The site on this bacterial protein, the cytotoxic translational repressor of a toxin-antitoxin stability system, posed a mixed chemical problem. Its strands exposed aromatic and aliphatic side chains, while lysines, arginines and a long loop made the surrounding surface polar and largely positive. An antibody Fv had to cover the nonpolar surface without burying charges or backbone groups that lacked a partner.

Target sequence: MDKIEKLLRKAKKADRERLLAVLEAVREGKLEGLHVKRLTNSAFYRVRVGDFRIIFSIDHANKRILIESVSSRDENTYK

Starting Fv: VH: QVQLVQSGAEVKKPGASVKVSCKASGYTFSVDQLNWMRQAPGQGLEWMGWIILFGGSTTYADKFQGRVTFTLDTSISTAYMELSRLRSDDTAVYYCARPSDSGEDPNNALAIWGQGTLVTVSS VL: DVVMTQSPLSLPVTLGQPASISCRSSQSLDDDDGDTDLHWYLQKPGQSPQLLIYLASNRASGVPDRFSGSGSGTDFTLKISRVEAEDVGVYYCMQDDQIPYTFGQGTKLEIK

Here is the predicted structure of the unmutated complex.
Amino acid sequence: MDKIEKLLRKAKKADRERLLAVLEAVREGKLEGLHVKRLTNSAFYRVRVGDFRIIFSIDHANKRILIESVSSRDENTYK
Amino acid sequence: QVQLVQSGAEVKKPGASVKVSCKASGYTFSVDQLNWMRQAPGQGLEWMGWIILFGGSTTYADKFQGRVTFTLDTSISTAYMELSRLRSDDTAVYYCARPSDSGEDPNNALAIWGQGTLVTVSS
Amino acid sequence: DVVMTQSPLSLPVTLGQPASISCRSSQSLDDDDGDTDLHWYLQKPGQSPQLLIYLASNRASGVPDRFSGSGSGTDFTLKISRVEAEDVGVYYCMQDDQIPYTFGQGTKLEIK
């Protein structure tokens, strides 16, 4: 089971809808107003959405963004 | 290593607009931010916002929201900052800056700075 | 906004002597990724700022080892073990933990 799918099932409906909207925006390169940071000593980037973190990378060959992971600050809160 | 070369000094009247350019020796396909700062004469540094080099998404400091626009022309590796409705207190040196793209120690700190563009706003 | 407060604002130093600059943030700069989002810049007379220290304690490429940074949370220090003539300029701390990014007021280092 994908950790993203598991996290989405546990989230409240409103949080899930917001997270899904931001995930889609990130995939499309629509990063307006998002605090994008490069993770130190890596090729990965991070964006926060409420209590969630989206980790992504760049697929340079295809010029697109790849979602690597989604997590929460405290996953036990959502279990 | 990317170098950032900015356009020359400008003198403007209050109410006008200014557009400062920032040309890179090569924009890579990345989500790194090109940041804009300014420095009034004899004063410290003030962050204005950034533009994401991949896709051109912008983030503006609230103070400048509605007056500043960042754009990117990837065909000539050039970013622009346009500030409208200029006031005398917009007189400053304007800088573009970004993280290093060398990859040895990737981090977000602004390692690469343009030389600065003086914008003078006077009656 | 995170307020960055530097001390002192003016720092006359004798060549070869140590110098120390303090920076305090209005909130912790320690982030969830384990980094401390505090950076130091030097602006030499007539020049653009240049990065000295990133993530509180790491020297940027080409920065001499007489420069060191330390601190976490809200209290940070930049030290120069032996001041040289080329160190003259204005030193800024800067945070990128929160939008908007903010700078300290600057510390002007001069040789007396």

All structures and outcomes were computed, so statements about binding describe modelled interfaces that were never tested experimentally. Numbering runs sequentially along each chain, and antibody residues are marked VH or VL. Each mutant was built on the current lead, initially the starting Fv, and compared with it.

## Mutant 1: VH Val31Ala, VH Pro106Gln, VL Ile99Pro

Together, VH Val31Ala, VH Pro106Gln and VL Ile99Pro were predicted to improve binding. In CDR-H1, the alanine kept target Tyr45 and Phe56, lost Ile58 and gained a backbone hydrogen bond to Tyr45. In CDR-H3, the glutamine held on to target Asn41 and traded contact with Arg38 for a hydrogen bond to the Ser42 backbone. The CDR-L3 proline lay against target His35, as the isoleucine had. No single replacement could be credited, and all three were carried forward.

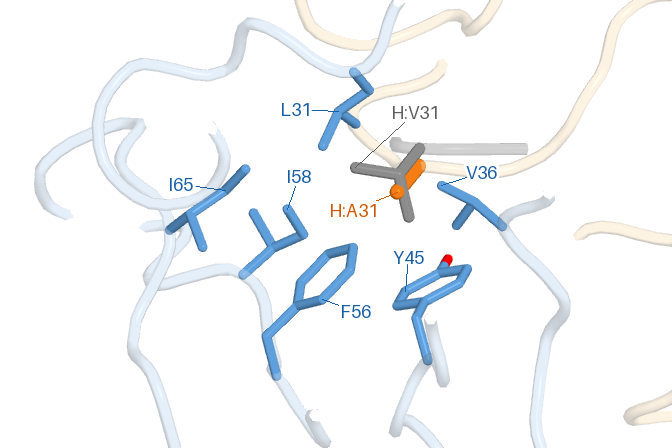
VH Val31Ala, with the old side chain in gray, the new one in orange, and target residues including Tyr45, Phe56 and Ile58 in blue. Each close-up shows one of several predicted models, with close polar atoms joined by dashes; the text follows the consensus of the predictions, so the two can differ.

## Mutant 2: VL Asp96Gly

With VL Asp96Gly in CDR-L3, computed binding went down sharply. The aspartate had held target Lys37 through a salt bridge and a backbone hydrogen bond, whereas the mutant could not be placed reliably on the target. Glycine removed the charge and may also have loosened the loop.

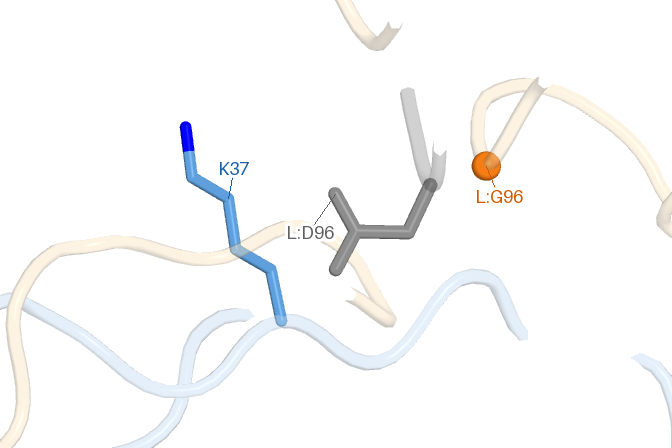
VL Asp96Gly beside target Lys37.

## Mutant 3: VH Ala31Val, VH Gln106Asp, VL Gln98His

Combining VH Ala31Val, VH Gln106Asp and VL Gln98His gave a far poorer predicted binder. In the current lead, the VH positions met target Tyr45, Phe56, Asn41 and Ser42, while VL Gln98 in CDR-L3 only grazed target His35. No trustworthy complex emerged, and the loss could not be assigned to one replacement.

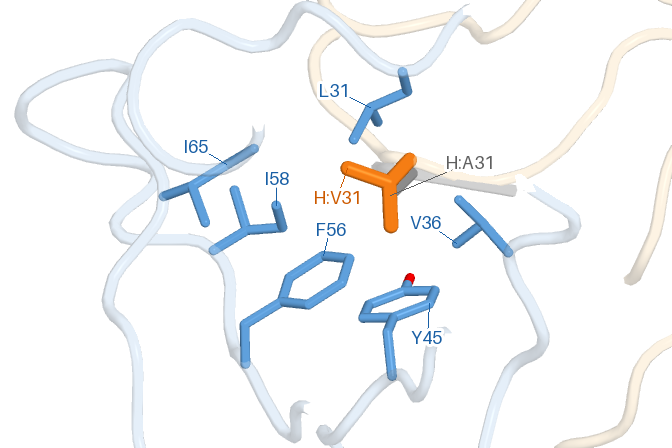
VH Ala31Val near target Tyr45, Phe56 and Ile58.

## Mutant 4: VH Asp32Trp

The CDR-H1 mutant VH Asp32Trp was predicted to bind more weakly. Aspartate had formed a salt bridge with target Arg38 and a hydrogen bond to Tyr45. Tryptophan instead spread over target Val36, Lys37, Arg38 and Tyr45, and nearby VH Phe29 lost its contacts. The added surface and new backbone hydrogen bonds elsewhere apparently did not repay these losses.

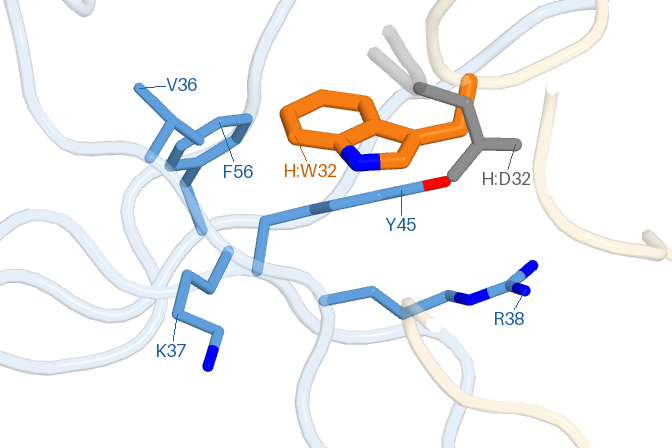
VH Asp32Trp among target Val36, Lys37, Arg38 and Tyr45.

## Mutant 5: VH Phe29Trp, VH Asp32Ile, VH Asn107Trp

VH Phe29Trp and Asp32Ile in CDR-H1, joined by VH Asn107Trp in CDR-H3, were predicted to impair binding severely. The phenylalanine had rested on target Ile58 and Lys63, the aspartate had paired with Arg38, and the asparagine had skimmed Arg38 and Thr40. The mutant had no dependable binding mode. Added bulk and lost charge were both plausible causes.

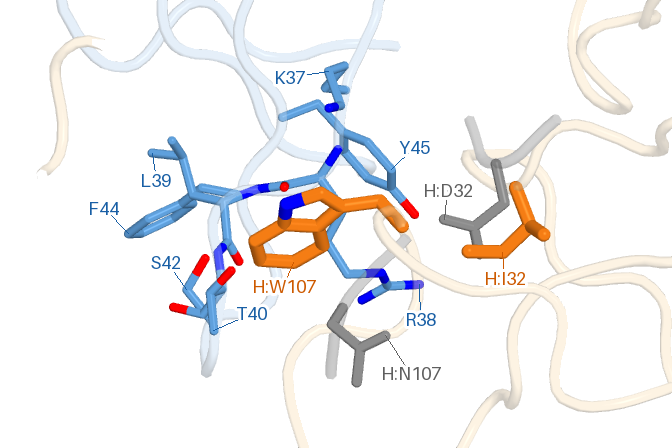
VH Asn107Trp and Asp32Ile, laid onto the earlier design's pose, near target Arg38, Thr40 and Tyr45.

## Mutant 6: VL Tyr101Trp

Computed binding fell steeply with VL Tyr101Trp in CDR-L3. Tyrosine had both leaned on target His35 and hydrogen-bonded to it, and the mutant's position on the target was uncertain. The larger indole, which has no hydroxyl, probably could not reproduce that fit.

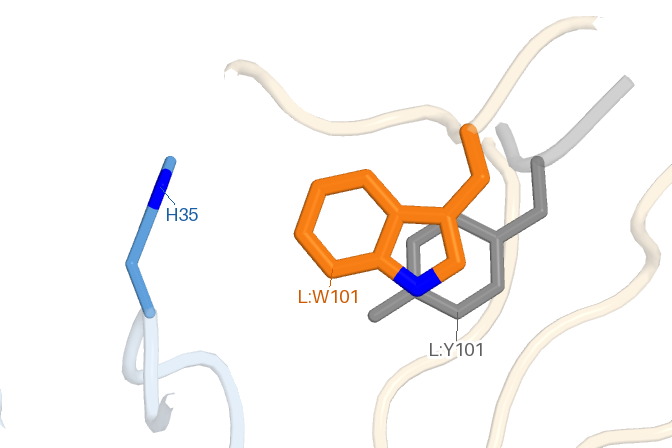
VL Tyr101Trp next to target His35.

## Mutant 7: VH Asn108Asp

VH Asn108Asp in CDR-H3 was predicted to diminish binding. Like asparagine, aspartate lay against target Lys37 and Arg38 and hydrogen-bonded to the Arg38 backbone, and it added a salt bridge to Lys37. The contacts did not explain the decline, although burying another charge near the VL aspartates already serving that lysine may have been costly.

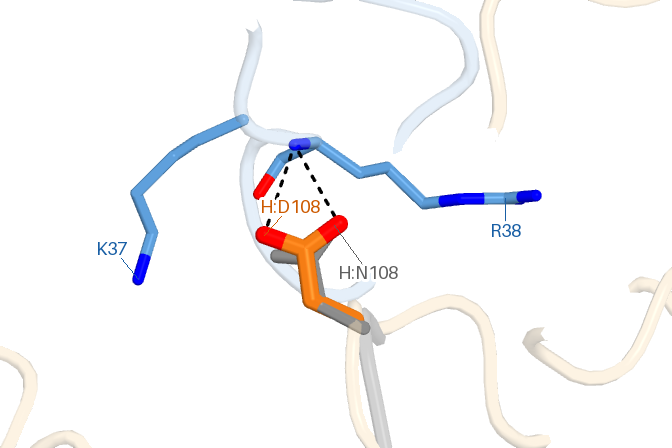
VH Asn108Asp with target Lys37 and Arg38.

## Mutant 8: VH Asn108Tyr

At the same position, VH Asn108Tyr made a much poorer predicted binder. Asparagine had fitted against target Lys37 and Arg38, but the tyrosine mutant yielded no convincing complex. A site so close to the target backbone may have had no room for a ring.

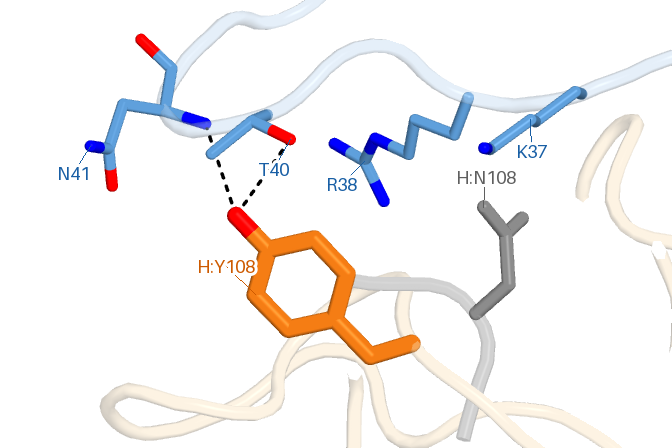
VH Asn108Tyr near target Lys37, Arg38, Thr40 and Asn41.

## Mutant 9: VH Gln106Asp

On its own, VH Gln106Asp sent computed binding down. The CDR-H3 aspartate kept the backbone pairing with target Asn41 and gained a salt bridge to Arg38, but lost glutamine's hydrogen bond to the Ser42 backbone. The longer, neutral amide seemed to suit this loop better. The drop was smaller than in mutant 3, suggesting that the other replacements had contributed there.

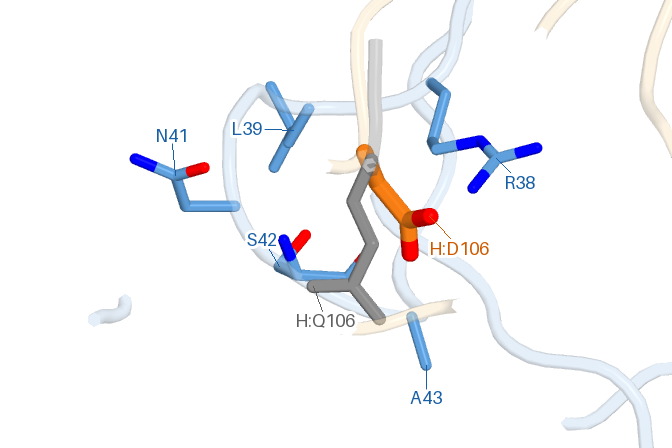
VH Gln106Asp beside target Arg38, Asn41 and Ser42.

## Mutant 10: VH Ser57Arg

The CDR-H2 mutant VH Ser57Arg was predicted to bind far more weakly. Serine had nestled against target Leu31 and Glu32, hydrogen-bonding to their backbone. No reliable arrangement was found with arginine, which was probably too long for such a close approach.

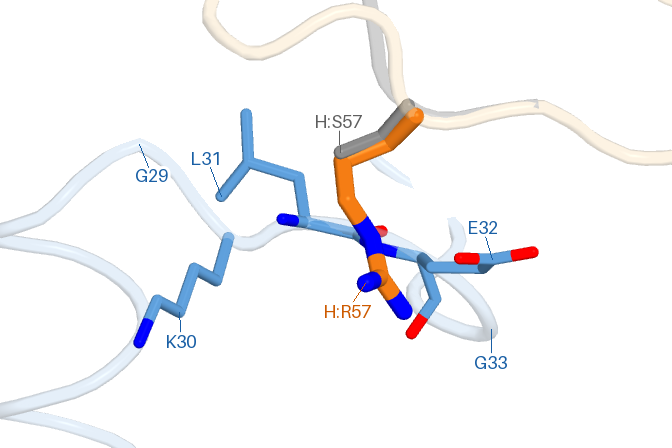
VH Ser57Arg, overlaid on the earlier design's pose, along target Gly29 to Gly33.

## Mutant 11: VH Asp32Glu

VH Asp32Glu left computed binding about the same and was not kept. Glutamate preserved the CDR-H1 salt bridge to target Arg38 but gave up the contacts with Tyr45. Set beside the tryptophan result, this suggested that the charge mattered more than the bond to the tyrosine.

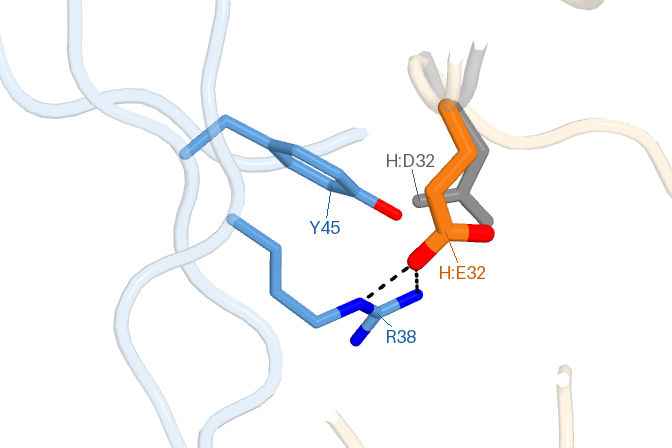
VH Asp32Glu with target Arg38 and Tyr45.

## Mutant 12: VH Phe29Met

VH Phe29Met in CDR-H1 was predicted to boost binding, and this mutant became the current lead. Methionine retained phenylalanine's contacts with target Ile58 and Lys63 and also reached His60, while VH Gln106 settled against target Arg38. A flexible nonpolar chain may have followed this surface better than a rigid ring.

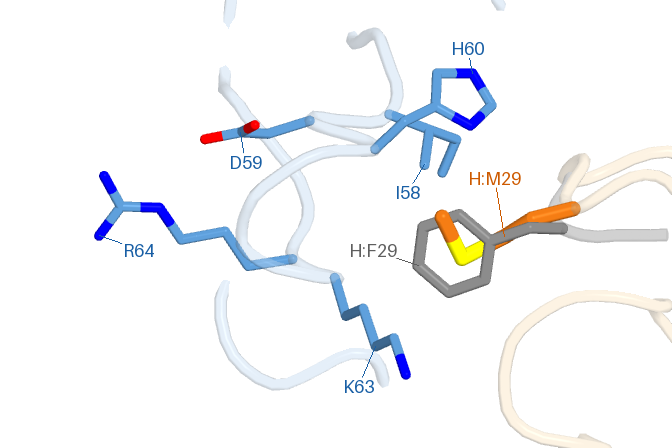
VH Phe29Met near target Ile58, His60 and Lys63.

## Mutant 13: VL Asp97Thr

Predicted binding was essentially unchanged by VL Asp97Thr in CDR-L3, so the current lead stood. Both side chains only brushed target His35 and Lys37. Unlike its neighbour VL Asp96, this aspartate had formed no salt bridge, which probably made it dispensable.

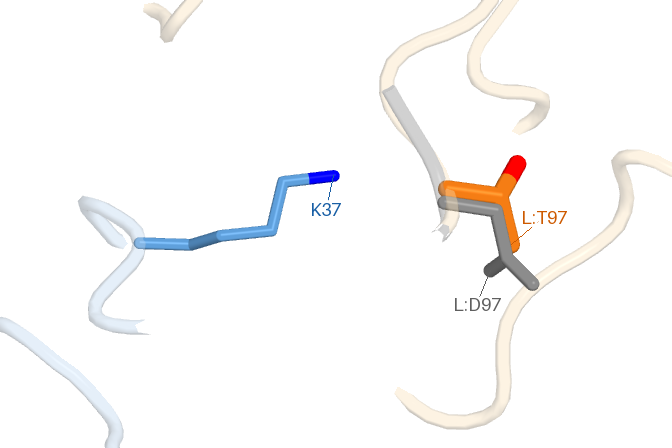
VL Asp97Thr and target Lys37.

## Mutant 14: VH Ala31Leu

With VH Ala31Leu in CDR-H1, the Fv was predicted to bind more tightly, and the replacement was carried forward. Leucine lost alanine's backbone hydrogen bond to target Tyr45, but extended the contact from Tyr45 and Phe56 to Ile58 and Ile65. Neighbouring VH Asp32 also regained its hydrogen bond to target Tyr45. Leucine probably filled the hydrophobic patch more completely, since even the original valine had not reached target Ile65.

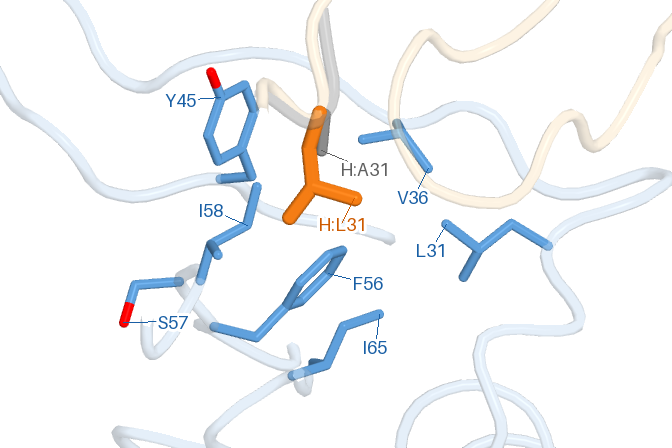
VH Ala31Leu among target Tyr45, Phe56, Ile58 and Ile65.

## Mutant 15: VH Leu31Asp, VH Phe54Val, VH Asn108Arg

Computed binding dropped greatly when VH Leu31Asp, Phe54Val and Asn108Arg were combined. The leucine and the CDR-H2 phenylalanine had both covered target Ile58 and Ile65, and the asparagine had bonded to the Arg38 backbone. The mutant could not be positioned with confidence. Charge on the hydrophobic patch, a missing ring and an arginine facing basic residues could each have contributed.

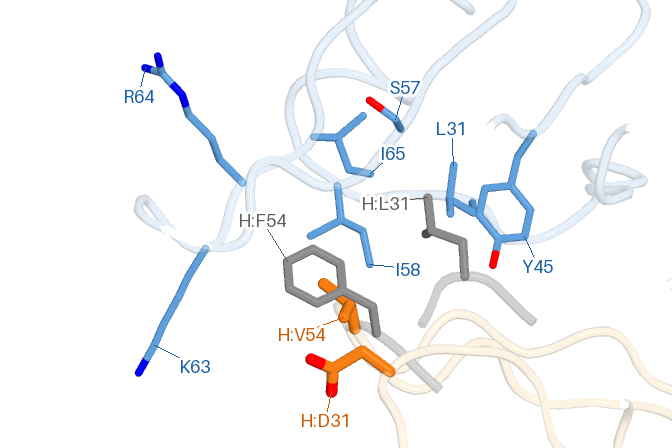
VH Leu31Asp and Phe54Val, placed on the earlier design's pose, near target Tyr45, Ile58, Lys63 and Ile65.

## Mutant 16: VH Ile52Thr

VH Ile52Thr in CDR-H2 produced a far poorer predicted binder. Isoleucine had sat against target Leu31 and Val36, whereas threonine scarcely reached Leu31, and VH Phe54 lost touch with target Arg64. The smaller, polar side chain presumably left this nonpolar spot underfilled.

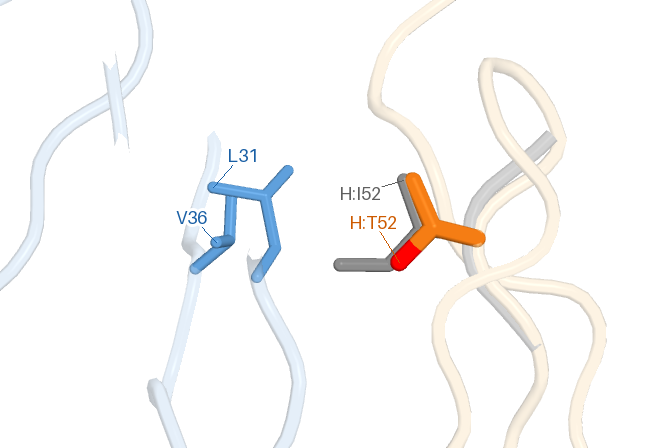
VH Ile52Thr beside target Leu31 and Val36.

## Mutant 17: VL Asp31Gly

VL Asp31Gly in CDR-L1 made no clear difference to computed binding and was not adopted. The aspartate had been at the fringe of target Lys37, Arg46 and Arg48. Glycine made no lasting contact, and VL Asp33 slipped off target Leu39. Merely lying near positive charges appeared to be worth little.

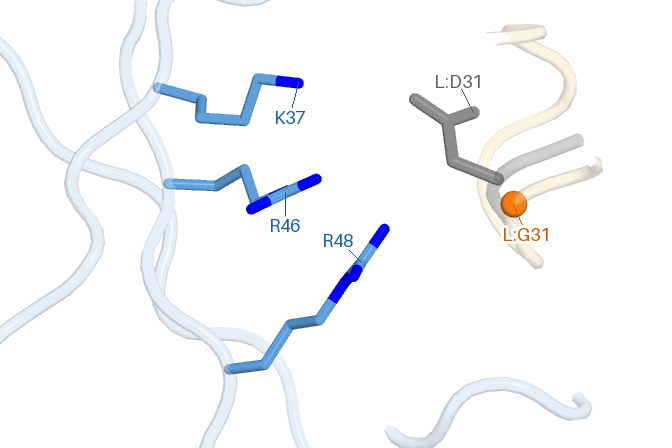
VL Asp31Gly near target Lys37, Arg46 and Arg48.

## Mutant 18: VH Asn108Tyr

Repeated on the current lead, now carrying VH Met29 and Leu31, VH Asn108Tyr was predicted to diminish binding greatly. The CDR-H3 tyrosine still touched target Lys37 but lost asparagine's contact with Arg38, including the hydrogen bond to its backbone. This supported the inference that a small amide suited the position.

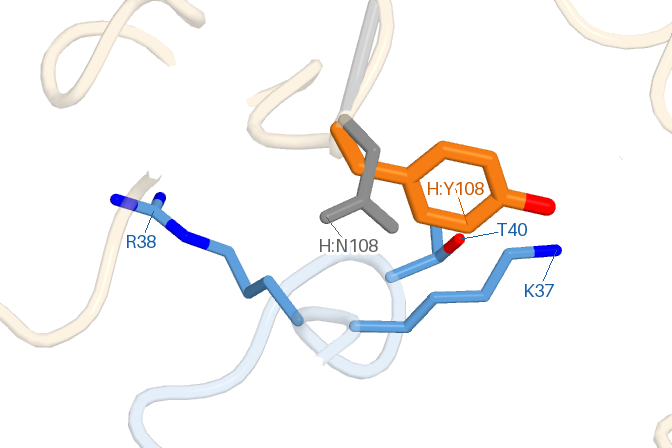
VH Asn108Tyr with target Lys37, Arg38 and Thr40.

## The resulting Fv

Mutant 14 was the best design overall and a far better predicted binder than the starting Fv. It carried VH Phe29Met, VH Val31Leu, VH Pro106Gln and VL Ile99Pro, and its interface was modelled with confidence.

Final Fv: VH: QVQLVQSGAEVKKPGASVKVSCKASGYTMSLDQLNWMRQAPGQGLEWMGWIILFGGSTTYADKFQGRVTFTLDTSISTAYMELSRLRSDDTAVYYCARPSDSGEDQNNALAIWGQGTLVTVSS VL: DVVMTQSPLSLPVTLGQPASISCRSSQSLDDDDGDTDLHWYLQKPGQSPQLLIYLASNRASGVPDRFSGSGSGTDFTLKISRVEAEDVGVYYCMQDDQPPYTFGQGTKLEIK

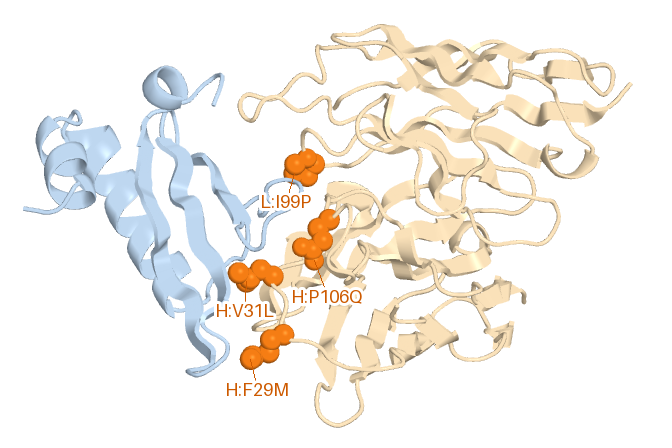
The whole final complex, with the target in pale blue, the Fv in pale orange and the side chains that differ from the start as orange spheres.

## What the target asked of a binder

Over the target's strands, the predictions favored nonpolar side chains with reach: leucine at VH 31 for target Tyr45, Phe56, Ile58 and Ile65, and methionine at VH 29 beside target His60 and Lys63. VH Phe54 shared this surface, though it was never changed alone, and VH Ile52 covered target Leu31 and Val36.

Acidic side chains were favored where they already formed salt bridges, with aspartate or glutamate at VH 32 for target Arg38 and aspartate at VL 96 for target Lys37. VL Asp32, Asp33 and Asp37 also paired with basic residues but were not varied, while the peripheral VL Asp31 and Asp97 each tolerated losing their charge.

Along the target's long loop, the predictions preferred neutral hydrogen-bonding groups of matching size: VH Ser57, Gln106 and Asn108 against its backbone, and VL Tyr101 at target His35. They argued against bulkier side chains at VH 57, VH 108 and VL 101, a smaller polar one at VH 52, and new acids at VH 106 or 108, even when these made a salt bridge.